# Fitting a nanobody to a polar patch on carbon monoxide dehydrogenase

This site on an archaeal carbon monoxide dehydrogenase offers a binder little hydrophobic surface. Its strands and short loop are rich in charged and polar groups, which must give up water when a partner covers them. The chemical problem is to repay that cost with hydrogen bonds, ion pairs and close packing.

The target, possibly a single domain of the enzyme: MKLQGSAELGMTAKKAYEILSDPEKIAKLVPGMQSYEKDGDGVKMSVMVGYSFIKGRFSVRIKSINKVEGTHVDVKGNGSGAGTSIDFLSKFDIKDKGTTSEISWDADVNVGGIAATMGSSMIKSAADKFISQIIDALKNGSG

The starting nanobody: EVQLVESGGGLVQAGGSLRLSCVASGITVSNGPYAWYRQPPGNERDWVATIAKRLIAYADSVKGRFTVSRDNAKNTLYLQMNSLEPEDTATYYCWDAIREIWGQGTLVTVSS

Computed backbone of the complex, before any changes:
């Protein structure tokens, strides 16, 4: 399943890169994040998910890879919970606009287990909502 | 074996131009992300330019003077450097972010 979008951020490209290249900072933006700990070059976190078709605790690992300072980073992750598995790779391009920035992303998301039996539009709608919440948190986390 | 090999460096007077090449072997150059970095003598490696799927970006110090491009048919990345200044003196490296591979570098010396 492929997702893409763009958003304006009220922070510099350097700051946006610093957040997206640091799995601990990303974890703090994840909706429903309960706890996290370092896991090698990334983080492992416990996330409470409450969509109508999927509810429960997920164990999620993420790391930031494929970096170019200030301009590009990929966030790779996998998770499982509630009979469902998720693998994702999100590619971020970060455009400098002075005191603000614009991020563009392409995400490849694979869902397995009981969630994979649902319609692709339902999964995509939930993923879009989840991403929107992270983007909103990123905008608000500019402090 | 995957390798990146830079070439095109040399001595040039201030105000001059050079075109650097980065030839990839063992892989096909694609959408990237790829970057150019430079290391001035006795200093750390600094970012210069990025070429990626939806982004071409430059460090402030080189904007308007440097242009990054790629030629997929020749499996090559380029850095066109115009209006060179003595402060541009450095070893220039290309970077493949996906494979985390540096080239060996090519020296550019800009004389005043």
């Amino acid at each position: 399943m492929k997702l893409q979008g763009s958003a304006e951020l009220g922070m510099t490209a350097k700051k946006a890169y610093e957040i997206l290249s640091d799995p601990e900072k990303i974890a703090k933006l994840v909706p429903g994040m309960q706890s996290y700990e370092k896991d090698g070059d990334g983080v492992k976190m416990s996330v409470m998910v409450g969509y109508s078709f999927i509810k429960g605790r997920f164990s999620v690992r993420i790391k930031s890879i494929n970096k170019v300072e200030g301009t590009h980073v990929d966030v790779k992750g996998n998770g499982s919970g509630a009979g469902t598995s998720i693998d994702f790779l999100s590619k971020f391009d970060i455009k400098d606009k002075g005191t603000t920035s614009e991020i563009s992303w392409d995400a490849d998301v694979n869902v397995g287990g009981i969630a994979a039996t649902m319609g692709s539009s339902m999964i995509k709608s939930a993923a879009d909502k989840f991403i929107s919440q992270i983007i909103d948190a990123l905008k608000n986390g500019s402090g | 074996e995957v390798q990146l090999v830079e070439s095109g460096g040399g001595l040039v007077q201030a105000g001059g131009s050079l075109r650097l090449s980065c030839v990839a072997s063992g892989i096909t150059v694609s959408n990237g992300p790829y970057a150019w970095y430079r290391q001035p003598p006795g200093n750390e490696r600094d970012w210069v330019a990025t070429i990626a799927k939806r982004l071409i970006a430059y460090a402030d110090s080189v904007k308007g003077r440097f242009t990054v491009s790629r030629d997929n048919a020749k499996n090559t990345l380029y850095l066109q450097m115009n209006s060179l200044e003595p402060e541009d003196t450095a070893t220039y490296y290309c970077w493949d972010a996906i494979r985390e591979i540096w080239g060996q570098g090519t020296l550019v010396t800009v004389s005043s």

Residues are numbered sequentially along each chain, without an antibody numbering scheme. All structures and changes in binding described here are computed, and none has been checked by experiment.

In the starting model, the binder's CDR2 lies against the target's strands, while CDR1, CDR3 and part of the framework meet the stretch from Asn66 to His72. Every mutation is in the binder, and each mutant is compared with the baseline, the best design up to that point.

## Lysine in place of Pro33, valine in place of Leu55

The first mutant combines lysine at 33 with valine at 55, for a large predicted loss. In the baseline, Pro33 of CDR1 rests on target Val68 and His72, and Leu55 of CDR2 lies across target Thr71, Asp93, Ile94 and Lys95. The mutant cannot be placed reliably, so its contacts are unknown. Lysine may be too long or valine too short.

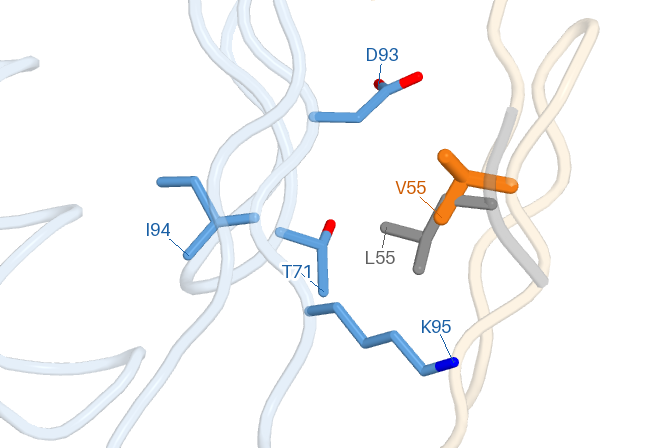
Valine in place of Leu55 is overlaid on the baseline pose, with the old side chain gray, the new one orange, and target Thr71, Asp93, Ile94 and Lys95 blue. Only one of the repeated predictions is pictured each time, with dashes for its possible hydrogen bonds; only those that persist from model to model count as bonds in the text.

## Proline in place of Arg54, leucine in place of Ile98

With proline at 54 and leucine at 98, predicted affinity decreases sharply. Arg54 in CDR2 normally forms a salt bridge with target Asp106 and hydrogen bonds to Gln4 and, through its backbone, Asp93. Ile98 in CDR3 leans on target Asn66. No dependable complex emerges. Proline lacks both the charge and a backbone NH, although the leucine may also contribute.

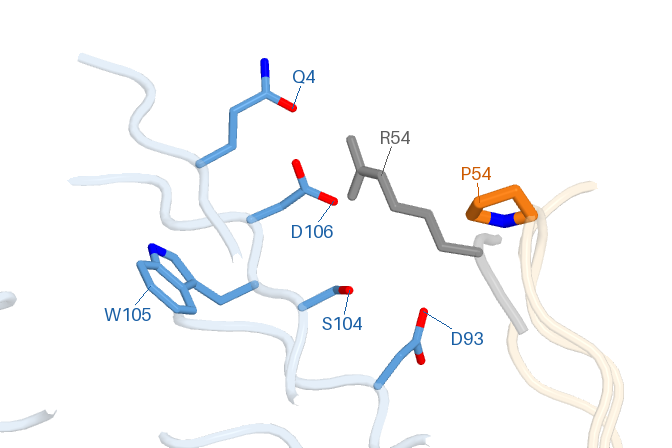
Proline in place of Arg54 is set on the baseline pose near target Gln4, Asp93 and Asp106.

## Lysine in place of Leu55, methionine in place of Ala97

Lysine at 55 together with methionine at 97 ranks far worse. The former puts a positive charge where leucine meets target Lys95, and the latter enlarges a CDR3 residue that sits against target Asn66. Repulsion and crowding are both plausible, but the modelled complex is too uncertain to separate them.

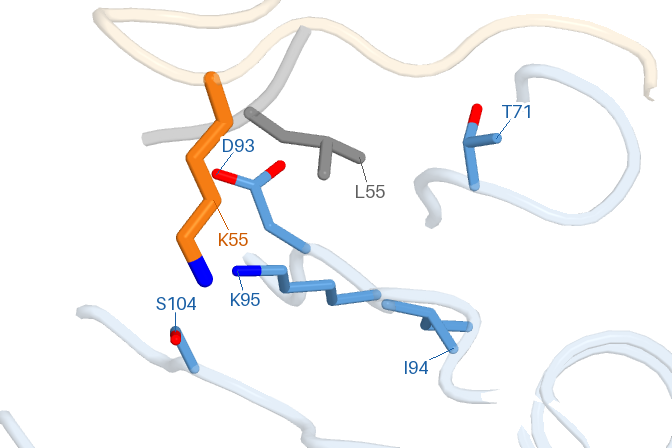
Lysine in place of Leu55 is superimposed on the baseline pose beside target Thr71, Asp93 and Lys95.

## Methionine in place of Ala97

On its own, methionine at 97 is predicted to be strongly deleterious. Alanine meets target Asn66 with just a methyl group, and the longer side chain yields no credible binding geometry, which suggests a tight space. This mutation could account for the preceding loss, leaving the effect of lysine at 55 unresolved.

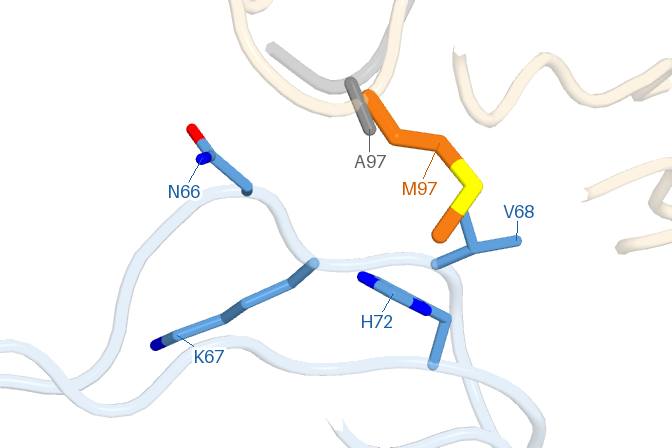
Methionine in place of Ala97 is laid onto the baseline pose among target Asn66, Lys67, Val68 and His72.

## Lysine in place of Arg54

Lysine at 54 is predicted to diminish binding greatly. The charge survives, yet the nanobody has no well-defined position on the target. Arginine's flat guanidinium group donates hydrogen bonds in several directions, and lysine's single amine probably cannot serve target Gln4 and Asp106 together.

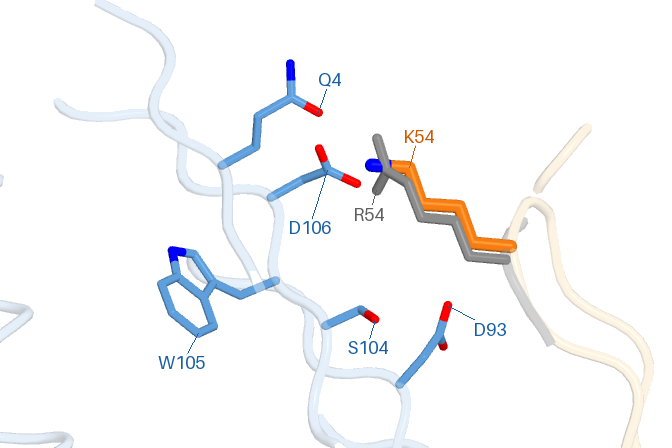
Lysine in place of Arg54 appears on the baseline pose with target Gln4, Asp93 and Asp106.

## Proline in place of Arg54, isoleucine in place of Leu55

A large predicted loss follows from proline at 54 with isoleucine at 55. The new contacts cannot be assigned, but proline cannot reproduce the salt bridge to target Asp106. Isoleucine branches closer to the backbone than leucine and may also fit less well between target Thr71 and Lys95.

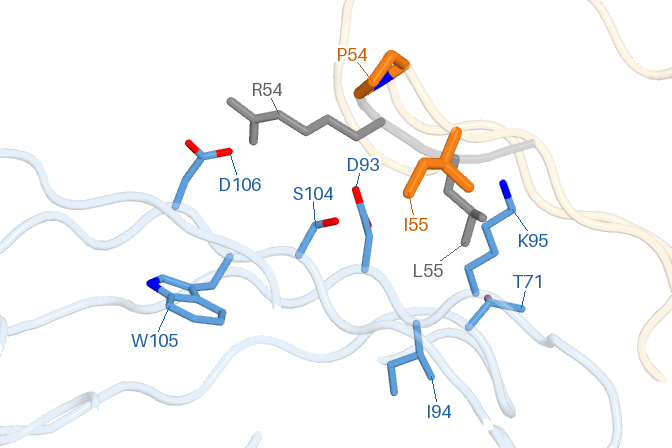
Proline and isoleucine in place of Arg54 and Leu55 are overlaid on the baseline pose near target Thr71, Asp93, Lys95 and Asp106.

## Histidine in place of Ala52, arginine in place of Ala97

The mutant with histidine at 52 and arginine at 97 ranks far below the baseline. Ala52 in CDR2 only grazes target Asp93, whereas Ala97 is seated on target Asn66. Both replacements are much bulkier, and no trustworthy arrangement results. Crowding at 97 would agree with the methionine result, though histidine may share the blame.

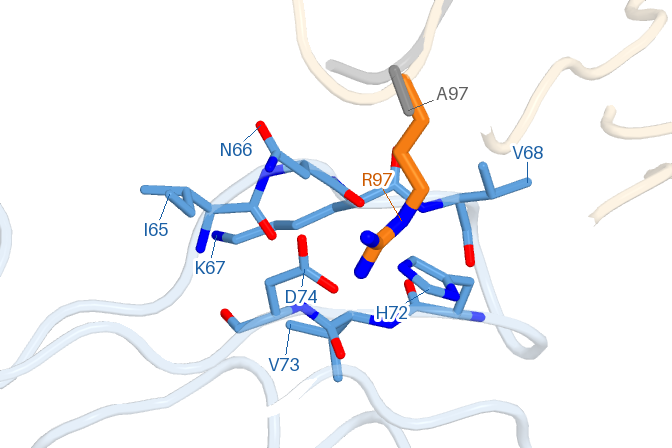
Arginine in place of Ala97 is set on the baseline pose beside target Asn66, Val68, His72 and Asp74.

## Valine in place of Thr50

Predicted affinity decreases steeply with valine at 50. Thr50 in CDR2 presses against target Val68 and Thr71 and hydrogen bonds to the latter. Valine has nearly the same shape, with a methyl replacing the hydroxyl. The missing hydrogen bond is therefore the likely cause, although there is no reliable structure to confirm it.

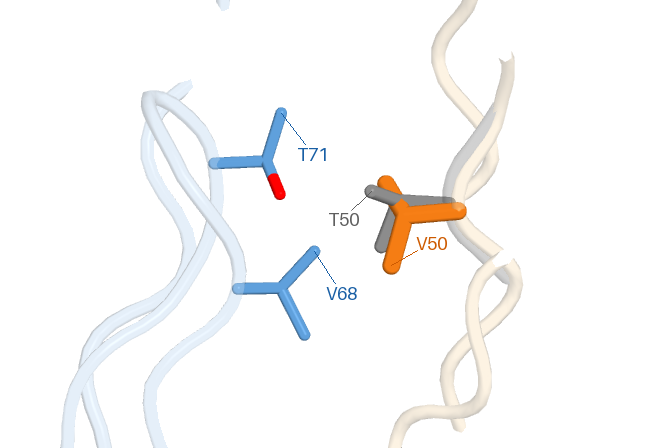
Valine in place of Thr50 is drawn on the baseline pose with target Val68 and Thr71.

## Threonine in place of Ala52, arginine in place of Ile98

Threonine at 52 with arginine at 98 gives a large predicted gain. Where alanine scarcely reaches the target, Thr52 packs against its His72 and Asp93 and hydrogen bonds to Asp93. Arg98 only brushes target Asn66, and the backbone bond from binder Arg54 to Asp93 disappears.

A small hydroxyl side chain suits an aspartate, and taking a hydrophobic group off an asparagine may help too, so neither mutation can claim the credit alone. Both are carried into the new baseline.

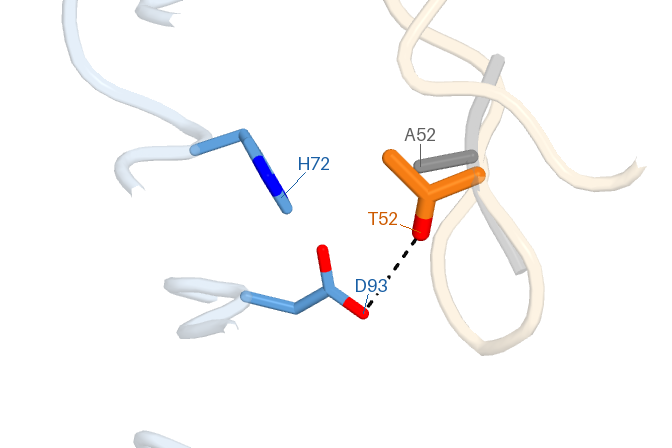
Threonine in place of Ala52 is shown with target His72 and Asp93.

## Leucine in place of Pro33, glutamine in place of Leu55

Leucine at 33 plus glutamine at 55 is predicted to be highly deleterious. In this baseline, Pro33 touches target His72, and Leu55 covers target Thr71, Asp93 and Lys95. The mutant's placement is unresolved. Losing proline may loosen CDR1, while glutamine offers a polar amide where leucine can lie along the carbon portions of those side chains.

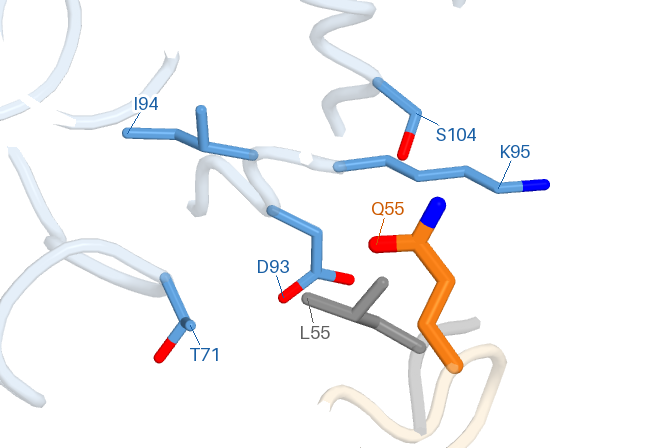
Glutamine in place of Leu55 is superimposed on the baseline pose near target Thr71, Asp93 and Lys95.

## Methionine in place of Ala97, alongside Thr52 and Arg98

In this background, methionine at 97 again ranks far worse. Ala97 still abuts target Asn66, and the mutant again lacks a convincing fit. Changing the neighbour at 98 apparently opens no extra room.

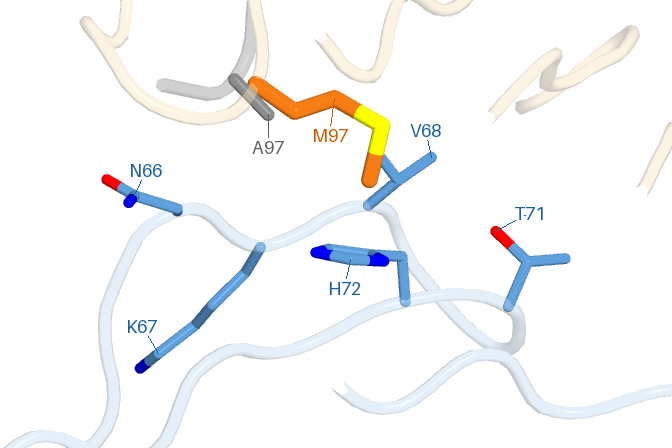
Methionine in place of Ala97 is overlaid on the baseline pose beside target Asn66, Val68, Thr71 and His72.

## Glycine in place of Thr50

Glycine at 50 brings a large predicted loss. It removes the side chain that contacts target Val68 and bonds to Thr71, and it leaves the complex poorly defined. Since valine also fares badly, the hydroxyl that both replacements lack is the simplest shared explanation.

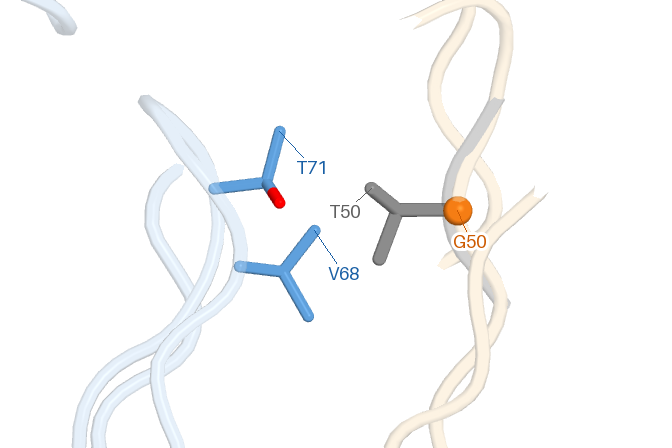
Glycine in place of Thr50 is laid onto the baseline pose next to target Val68 and Thr71.

## Histidine in place of Thr52

Histidine at 52 is predicted to diminish binding severely. Threonine fits against target His72 and Asp93 and bonds to the aspartate, while histidine gives no settled geometry. An imidazole can also donate a hydrogen bond, so the trouble is probably the ring's size or orientation.

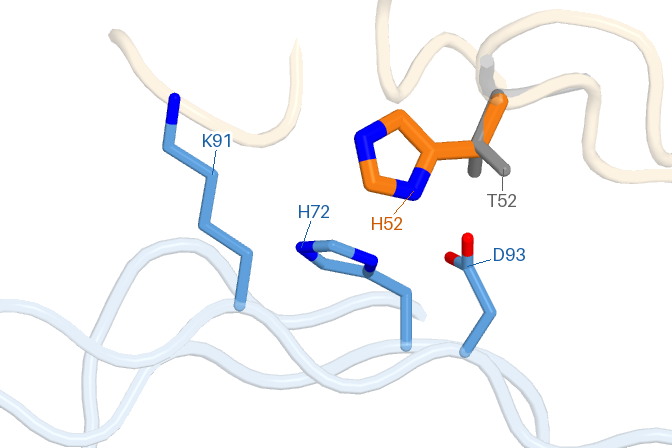
Histidine in place of Thr52 appears on the baseline pose with target His72, Lys91 and Asp93.

## Serine in place of Arg98

Serine at 98 is predicted to boost binding. Like arginine, it makes only glancing contact with target Asn66, so its own contacts do not explain the gain. Nearby, however, binder Glu100 acquires a hydrogen bond to the backbone of Asn66. A small polar residue may let CDR3 settle into a shape that permits this bond. Ser98 joins Thr52 in the baseline.

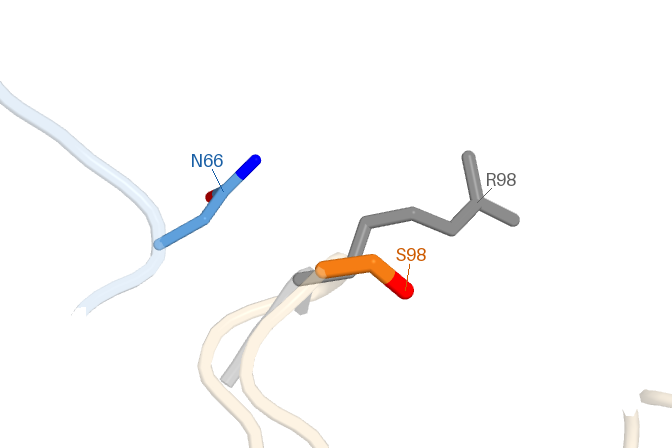
Serine in place of Arg98 is shown beside target Asn66.

## Valine in place of Ala35

With valine at 35, the design ranks much worse. Ala35 in CDR1 touches target Val68, one of the site's few hydrophobic side chains. Valine matches that chemistry but produces no reliable complex, suggesting that alanine already fills the available space.

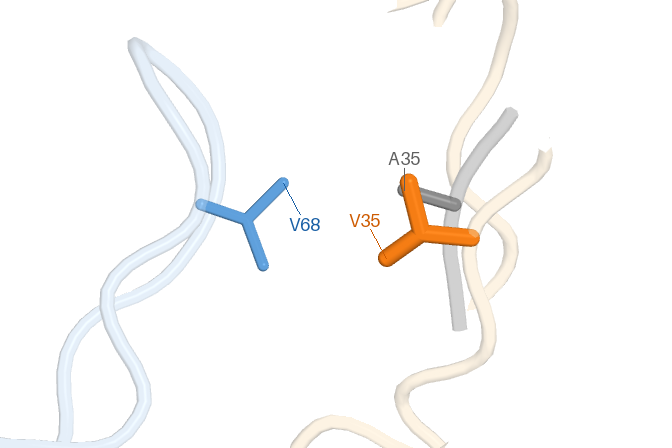
Valine in place of Ala35 is drawn with target Val68.

## Isoleucine in place of Ser98

Restoring isoleucine at 98 causes a large decrease in predicted affinity. Isoleucine packs against target Asn66, which serine hardly reaches. Binder Thr52 also regains contact with target His72, absent in the serine baseline, and Arg54 bonds to the backbone of target Lys91.

However, the bond from binder Glu100 to the Asn66 backbone is lost. That bond, or the cost of covering a polar amide with hydrocarbon, seems to outweigh the added contacts. Arginine also lacks the bond yet trails serine by less, so the bond is unlikely to be the whole explanation.

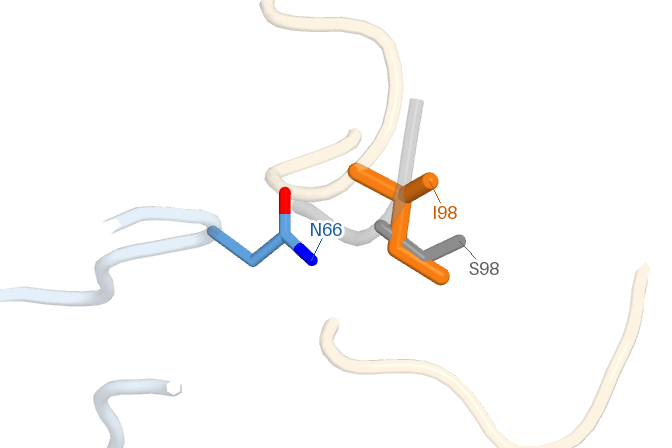
Isoleucine in place of Ser98 is shown next to target Asn66.

## Threonine in place of Arg54, proline in place of Leu55

Pairing threonine at 54 with proline at 55 is predicted to be strongly deleterious. Arg54 now engages target Gln4, Asp106 and the backbone of Trp105, while Leu55 still covers target Thr71, Asp93 and Lys95. The mutant's contacts are indeterminate. Threonine is uncharged and probably too short for arginine's partners, and proline may distort CDR2.

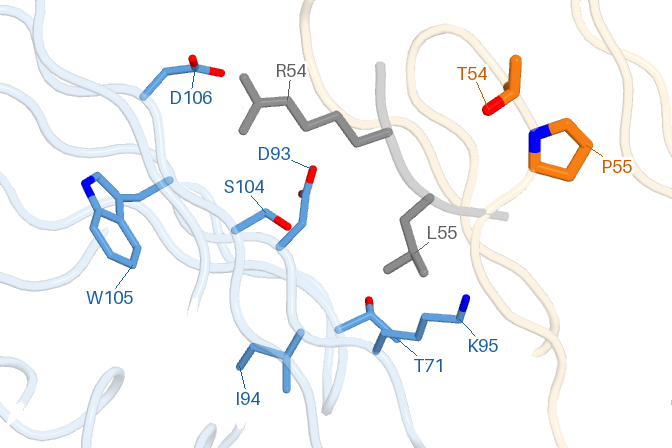
Threonine and proline in place of Arg54 and Leu55 are set on the baseline pose near target Thr71, Asp93, Lys95, Trp105 and Asp106.

## Proline in place of Thr52

Proline at 52 ranks far worse than the baseline. It has no donor to replace threonine's hydrogen bond to target Asp93, and its ring restricts the backbone. Either could explain the loss, and the modelled placement is too doubtful to decide.

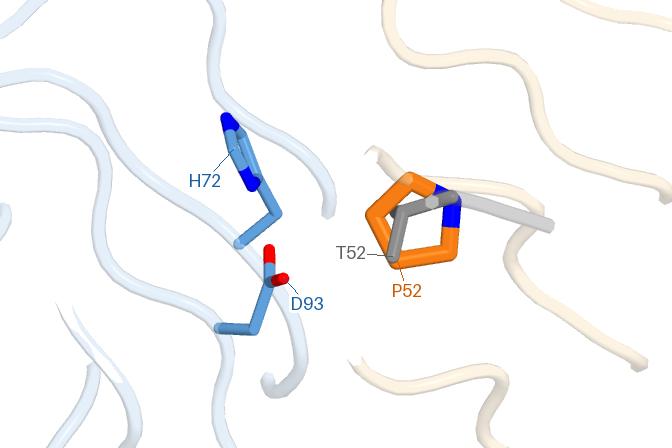
Proline in place of Thr52 is shown with target His72 and Asp93.

## Threonine in place of Ala52, serine in place of Ile98

The best design overall differs from the start by Thr52 and Ser98. It ranks far better than the starting nanobody, and its interface is predicted with confidence.

Its sequence: EVQLVESGGGLVQAGGSLRLSCVASGITVSNGPYAWYRQPPGNERDWVATITKRLIAYADSVKGRFTVSRDNAKNTLYLQMNSLEPEDTATYYCWDASREIWGQGTLVTVSS

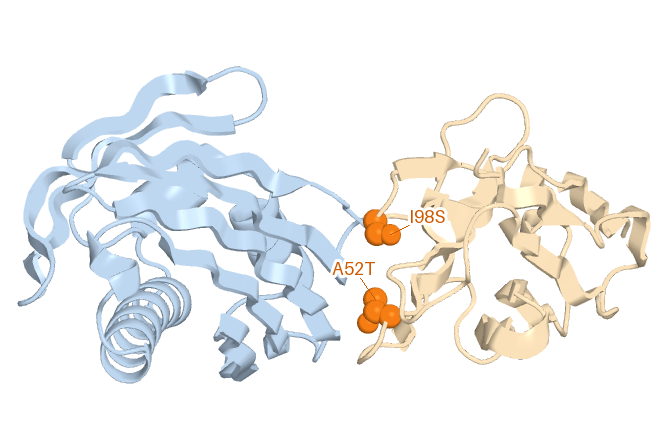
The whole final complex shows the target in pale blue and the binder in pale orange, with the side chains of binder Thr52 and Ser98 as orange spheres.

The predictions favor a CDR2 with closely fitted polar groups. Threonine at 50 bonds to target Thr71, threonine at 52 bonds to target Asp93, and arginine at 54 links target Gln4, Trp105 and Asp106. Leucine at 55 supplies packing and is the safer choice, although it is only ever replaced alongside another mutation. The same caveat applies to binder Pro33, which rests on target His72.

Around the target's loop, the predictions favor small side chains: alanine at 35 and 97, and serine at 98. The loop's backbone provides hydrogen bond partners, with target Glu69, Lys67 and Asn66 meeting binder Tyr37, Trp95 and Glu100 respectively, while binder Trp47 lies against target Glu69 and Thr71. These last binder residues are never mutated, so their importance is inferred from the model alone.

The changes expected to weaken binding are added bulk at 35 or 97, loss of the hydroxyl at 50, histidine or proline at 52, isoleucine at 98, and even a charge-preserving lysine at 54. On this polar surface, the predictions favor a well-placed hydrogen bond over extra hydrophobic contact.